Mutating a minibinder against a DUF6848 domain-containing protein

Target sequence, from the DUF6848 domain-containing protein: MEDMKKNTQPEGSAAANESTEQRELRLKREAEIKREAELREKYGKVYRVTQTVPIDDSEEKEFAYYFKRPSVPSYDRYIKSAAQAGITKASKVFMLDAVVEEDREALLADMEEYPGVAITIGNKLTELLGLTNTANLKKL

Starting binder sequence: SNYEQMTIEELEDEMTAVLRIIVRAMDSGDDEELERALRRLARLQREYQKALEASEDAQYGGTRITVEAQ

Modelled complex:
Amino acid sequence: MEDMKKNTQPEGSAAANESTEQRELRLKREAEIKREAELREKYGKVYRVTQTVPIDDSEEKEFAYYFKRPSVPSYDRYIKSAAQAGITKASKVFMLDAVVEEDREALLADMEEYPGVAITIGNKLTELLGLTNTANLKKL
Amino acid sequence: SNYEQMTIEELEDEMTAVLRIIVRAMDSGDDEELERALRRLARLQREYQKALEASEDAQYGGTRITVEAQ
Repeated sequence: MEDMKKNTQPEGSAAANESTEQRELRLKREAEIKREAELREKYGKVYRVTQTVPIDDSEEKEFAYYFKRPSVPSYDRYIKSAAQAGITKASKVFMLDAVVEEDREALLADMEEYPGVAITIGNKLTELLGLTNTANLKKL
Repeated sequence: SNYEQMTIEELEDEMTAVLRIIVRAMDSGDDEELERALRRLARLQREYQKALEASEDAQYGGTRITVEAQ
């Protein structure tokens, strides 16, 4: 027994009653999906990393970058650089090694203006992509 | 007996020290030391991330980071 007698479609199709803000978000999402497909074609598997930073009580800034799977030499450079020069500097280089070419300049600029981006994203990236995985380090 | 949470700077220093142990263990082929150091680094990375996310500094505090494989 369906509720088809009244209306078979859920209330409020977003496309039909879309505000200007909702339209902007939809277009942004569609462009991102297309860009993501292009990046996957070029690089294979990629990882989208986002960081949201509050600007004030009502506004946030979002940073988003795509990373390739880091190479074995990139892991080696990170470990050795971090051991000698500290994790903050090493994380910056590691992120620049792994970021897709299309996002490199934006990441560089953002790290200069928001130094915390390098620290927080870098640590998360090394944690989630297996920097501490013994198999990855033994390949070095 | 006091488990005070380490500061961001203290965590960075300890992670660096553990990374130095990792480099030496890799160079010497000491697999047991390497595994111990990697486990310690993993714990430190987790605590560091918590400290960064809990920080009142606008660049760290309130930050949520997501990673999605594509």

All structures and binding outcomes here are computed predictions, and none is measured in an experiment.

With the starting binder as the working design, what do the mutations A42S and A58F do together?

Result: Predicted affinity holds level, and neither mutation is kept. Both lie in the binder's second helix. Ser42 gives up alanine's faint contact with target Thr132, while Phe58 only grazes target Val53, so little is lost or gained.

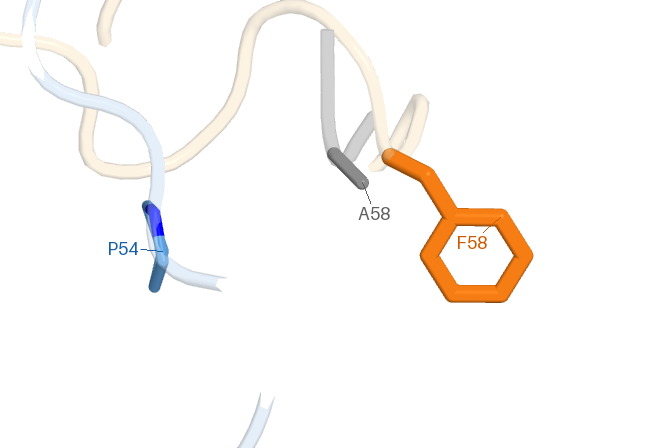
A58F is shown with target Pro54, with the old side chain in gray, the new one in orange and the target residue in blue. Throughout, dashed lines are the polar contacts of just the one model drawn; a bond that most other predictions lack is treated as absent in the text.

How does a mutant fare with Y60V in the second helix and A69M in the binder's strand?

Result: It matches the working design in silico and is set aside. Val60 rests against target Gly116 and Thr120 in place of Ile119, and Met69 meets target Tyr47 just as alanine does. Contacts elsewhere shift in both directions, apparently to no net effect.

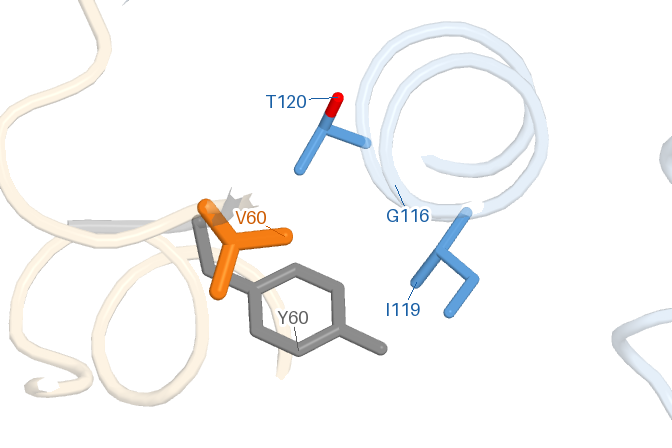
Y60V is shown with target Gly116, Ile119 and Thr120.

What happens when A58Y is paired with T63H, in the loop leading to the binder's strand?

Result: The modelled interaction is about as strong as before, so the working design stands. Tyr58 just reaches target Gly116, and His63 skims the target strand around Thr52 and Val53, much like threonine. Neither ring finds a substantial surface to cover.

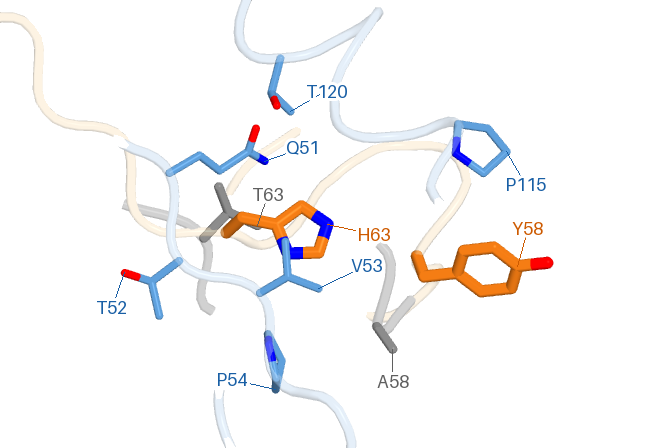
T63H and A58Y appear with target Gln51 to Pro54, Pro115 and Thr120.

What is the effect of T63L in that loop together with I65W in the strand?

Result: Predicted affinity falls, and the mutant is dropped. In the working design, binder Ile65 nestles among target Gln51, Thr120, Ile121 and Lys124, whereas binder Thr63 hardly engages. The mutant cannot be placed reliably on the target. Tryptophan may be too large for the isoleucine's space, but the two mutations are not tested separately.

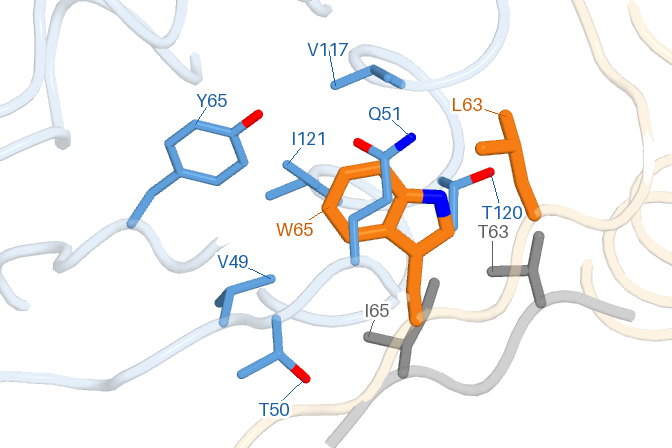
I65W and T63L appear with target residues including Val49, Gln51, Thr120 and Ile121.

Does D31A, in the second helix, alter predicted binding?

Result: There is no appreciable change, and Asp31 stays. This binder residue only brushes target Lys138, and alanine makes no lasting contact. Opposite charges that meet so loosely probably contribute little.

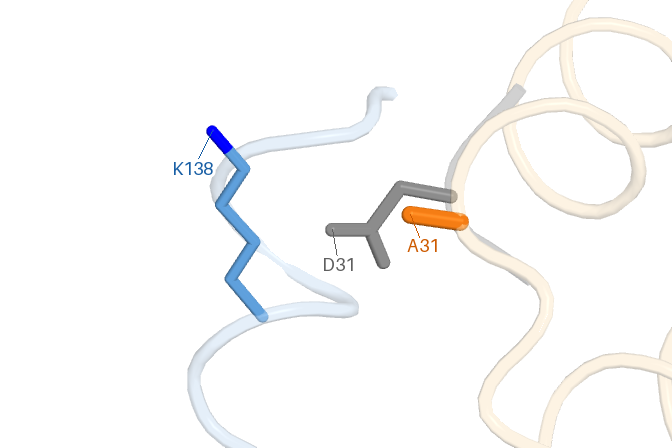
D31A is shown with target Lys138.

What follows from Q49D, farther along the same helix?

Result: The mutant performs on a par with the working design in silico and is not adopted. Binder Gln49 hydrogen-bonds to target Asn123 and lies against Lys124. Aspartate instead hydrogen-bonds to target Thr120 and forms a salt bridge with Lys124. One set of polar interactions seems to substitute for the other.

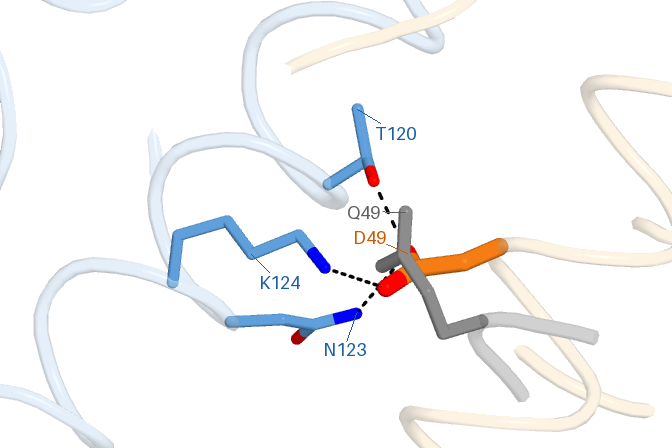
Q49D is shown with target Thr120, Asn123 and Lys124.

How does the binder respond to Q70S at its last residue?

Result: Predicted affinity is essentially unchanged, so Gln70 remains. Serine preserves the backbone pairing with target Val46 and the contact with Glu36. It also reaches target Arg40 and adds a hydrogen bond to the Val46 backbone, without evident benefit.

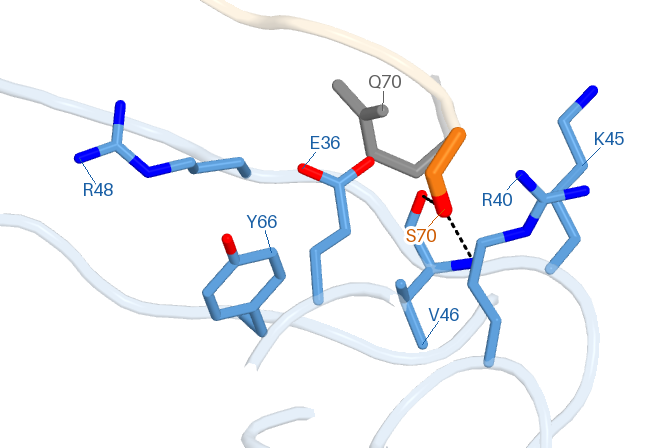
Q70S appears with target residues including Glu36, Arg40 and Val46.

What comes of combining L19F in the first helix with V67A in the strand?

Result: The modelled interface improves, and this mutant becomes the working design. Phe19 keeps leucine's contacts with target Ile79, Ala82 and Ala83 and extends to Tyr78 and Ile87. Ala67 still meets target Val49 but loses Tyr47 and Leu128. Elsewhere, binder Arg64 gains a salt bridge with target Glu60. Broader hydrophobic coverage or a resettled strand could be responsible, and neither mutation can be credited alone.

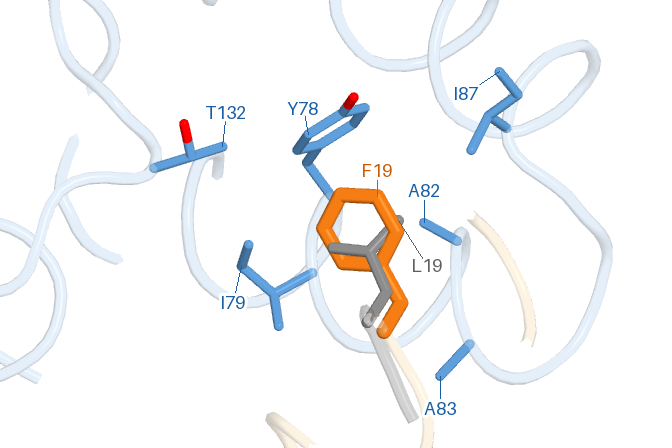
L19F is shown with target Tyr78, Ile79, Ala82, Ala83, Ile87 and Thr132.

What does T16W do, one helical turn from binder Phe19?

Result: It is predicted to diminish binding greatly and is rejected. Binder Thr16 sits against target Gly86, and with tryptophan there the binder has no dependable modelled position. Glycine allows a close approach, which plausibly leaves no room for a bulky ring.

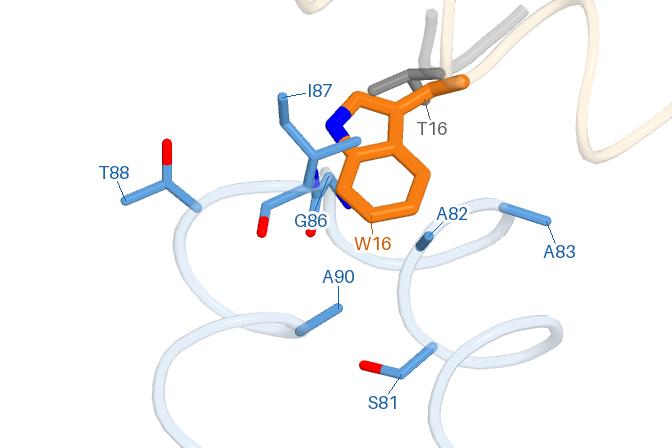
The T16W mutant is laid onto the earlier design's pose, with target residues including Ala83, Gly86 and Ile87.

How does E56L, toward the end of the second helix, affect the complex?

Result: Predicted affinity rises sharply, and Leu56 joins the working design. Glutamate has no stable target contact here, whereas leucine settles onto target Gly116, Val117 and Thr120. This largely nonpolar patch offers no positive charge to a carboxylate, so covering it with a hydrophobic side chain probably explains the gain. Along the same helix, binder Gln45 picks up a contact with target Glu127, and binder Gln49 hydrogen-bonds to the backbone of target Lys124.

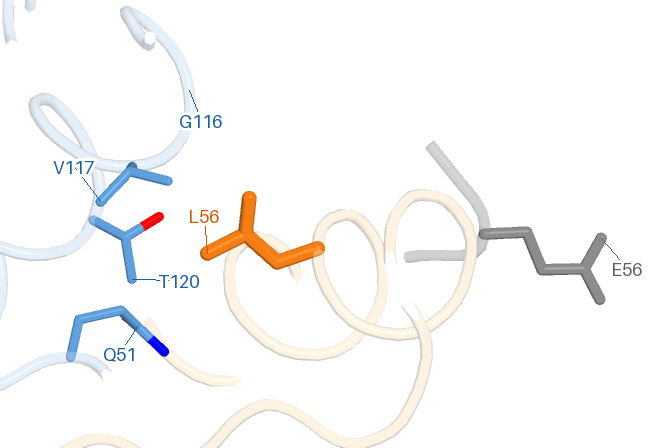
E56L is shown with target Gln51, Gly116, Val117 and Thr120, with the old binder laid onto the new pose.

What happens with L52M in the second helix and A69K in the strand?

Result: The modelled interaction gets weaker, and both mutations are discarded. Met52 retains target Ile119 and Thr120 but loses Asn123. Lys69 still lies on target Tyr47, yet brings its positive charge close to target Lys45. Repulsion is a reasonable suspect, although the methionine may share the blame, and binder Gln49 also loses its hold on target Lys124.

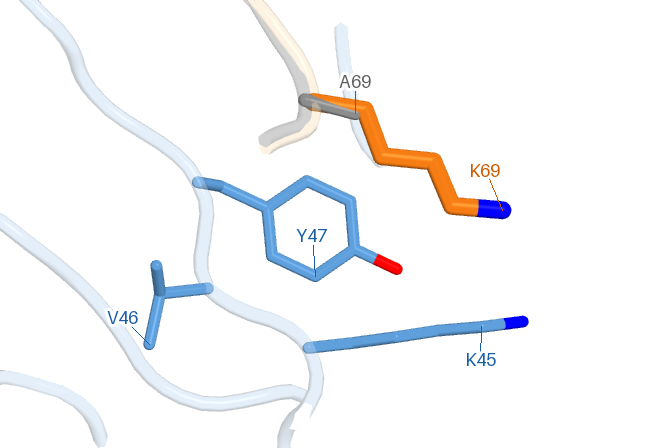
A69K is shown with target Lys45, Val46 and Tyr47.

Does Q70R make a difference at the binder's terminus?

Result: The modelled interface is about as good as before, and the mutation is not kept. Arginine replaces glutamine's hydrogen bond to target Glu36 with a salt bridge, while the backbone pairing with target Val46 persists. A charge pair at a chain end may gain little over interacting with water.

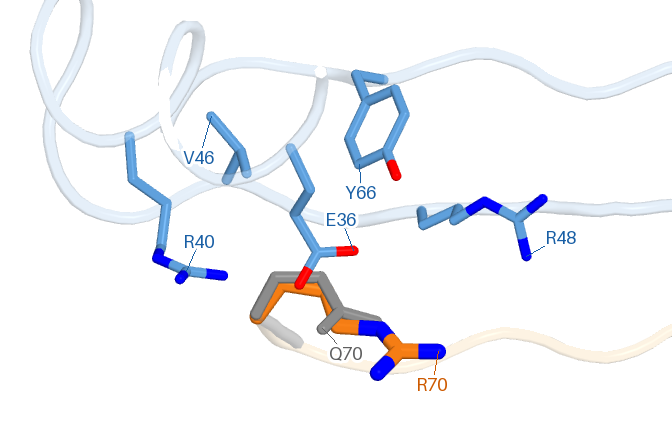
Q70R appears with target residues including Glu36, Val46 and Arg48.

And what about Q70N at the same position?

Result: Predicted affinity again holds steady, leaving Gln70 in place. The shorter amide still hydrogen-bonds to target Glu36. Every residue tried here keeps the backbone bond to target Val46, which suggests that the main chain matters more than the side chain.

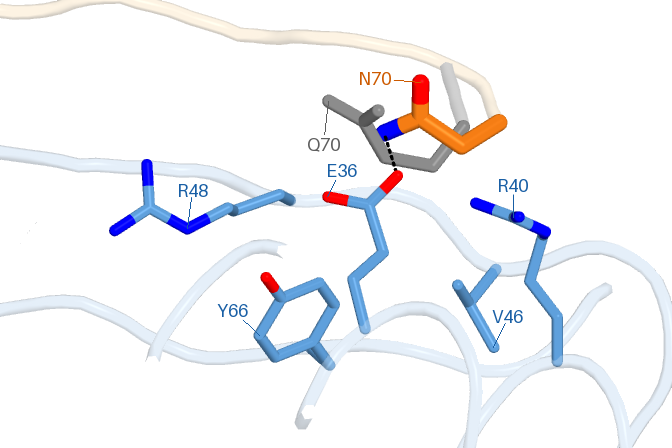
Q70N appears with target residues including Glu36, Arg40 and Val46.

How does a mutant carrying L38N and L56G, both in the second helix, compare?

Result: It underperforms badly in silico, and both leucines stay. Asn38 remains against target Thr132 and Leu137 and forms hydrogen bonds to Thr134 and the Thr132 backbone. Gly56 leaves target Gly116, Val117 and Thr120 without the leucine's cover. Given the effect of E56L, that loss is a likely cause, though glycine can also destabilize a helix and a cost from Asn38 cannot be excluded.

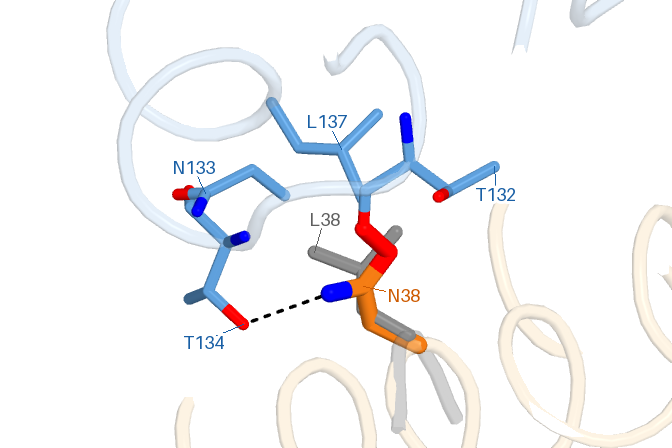
L38N is shown with target Thr132, Asn133, Thr134 and Leu137.

What do L41G and L56Y do in that same helix?

Result: The modelled interface deteriorates severely, so the working design is retained. Gly41 loses leucine's contact with target Thr132. Tyr56 lies against target Gln51 instead of the patch around Val117, suggesting that this patch selects for shape as well as hydrophobicity. Either mutation, or both, could account for the drop.

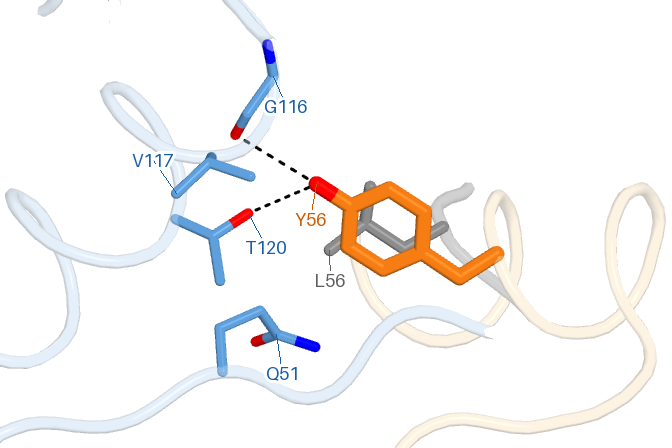
L56Y is shown with target Gln51, Gly116, Val117 and Thr120.

What is the effect of G62P, in the loop between the second helix and the strand?

Result: It is predicted to boost binding and is carried into the working design. The contacts do not explain this, since glycine only grazes target Thr52 and Pro54, and proline only Pro54. Proline restricts backbone motion and may help hold the loop in a shape suited to binding.

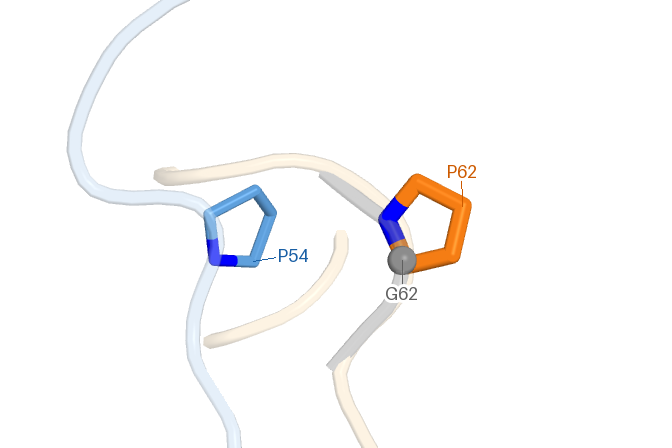
G62P is shown with target Pro54.

What happens when F19L restores the starting residue in the first helix?

Result: Predicted affinity stays about level, and Phe19 is retained. Leucine covers target Ile79, Ala82, Ala83 and Ile87 but misses Tyr78, while binder Val23 gains a contact with target Lys80. The ring appears dispensable in this background, a further reason not to assign it the earlier joint gain with V67A.

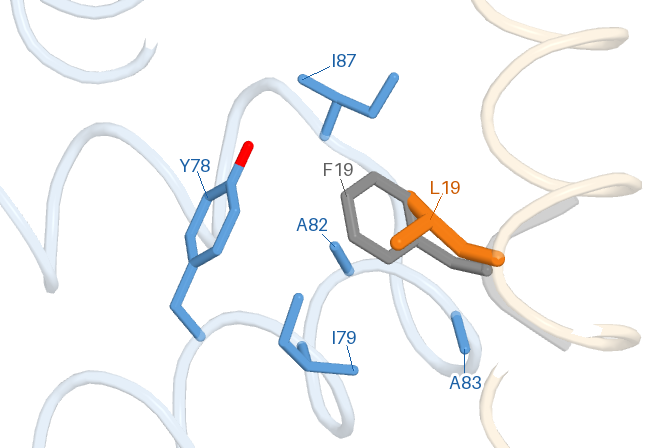
F19L is shown with target Tyr78, Ile79, Ala82, Ala83 and Ile87.

How does R64T, at the start of the binder's strand, perform?

Result: It ties with the working design in silico, and Arg64 stays. Threonine loses the salt bridge to target Glu60 and the packing against Thr52, but keeps the backbone hydrogen bond to Thr52. Here too, strand pairing seems to count for more than a charge pair.

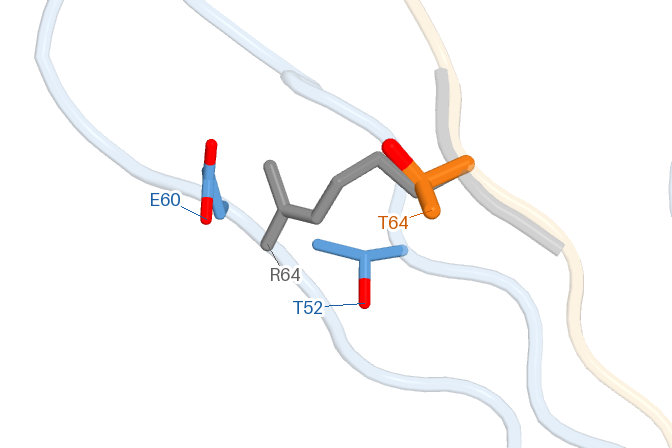
R64T is shown with target Thr52 and Glu60.

What does A42I do in the second helix?

Result: The modelled interaction is neither clearly stronger nor weaker, so Ala42 remains. Both side chains touch target Thr132, and the extra bulk of isoleucine finds no new partner.

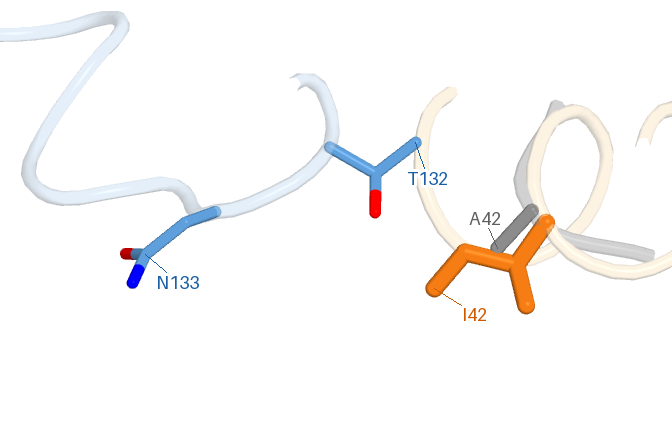
A42I is shown with target Thr132 and Asn133.

The best design overall carries L19F, E56L, G62P and V67A. It far outperforms the starting binder in silico, and its interface is predicted with confidence.

Final binder sequence: SNYEQMTIEELEDEMTAVFRIIVRAMDSGDDEELERALRRLARLQREYQKALEASLDAQYGPTRITAEAQ

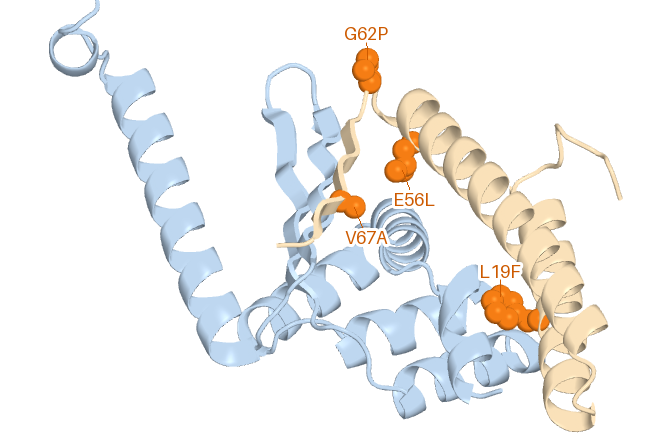
The whole final complex is shown with the target in pale blue, the binder in pale orange and the side chains that differ from the start as orange spheres.

Against this target, the predictions favor hydrophobic packing from the binder's helices combined with a paired strand. The clearest preference is for leucine at binder position 56, over target Gly116, Val117 and Thr120. Along that helix, binder Leu52 covers target Ile119 and Thr120, binder Leu38 and Leu41 meet target Thr132, and polar side chains at binder positions 45 and 49 supply hydrogen bonds around target Asn123. In the first helix, either phenylalanine or leucine at position 19 suits the nonpolar surface around target Ile79 and Ile87.

The favored strand pairs through the backbone of binder residues 64, 66, 68 and 70 with target Thr52, Thr50, Arg48 and Val46. It tucks binder Ile65 between the target's strand and helix, accommodates a small alanine at 67 and benefits from proline at 62 in the preceding loop. Side chains at binder positions 64 and 70 can vary, and their salt bridges bring little predicted advantage.

The predictions argue against tryptophan at binder position 16 and glutamate at 56. With less certainty, because these mutations come in pairs, they also disfavor glycine or tyrosine at 56, glycine at 41, tryptophan at 65 and a positive charge at 69 beside target Lys45.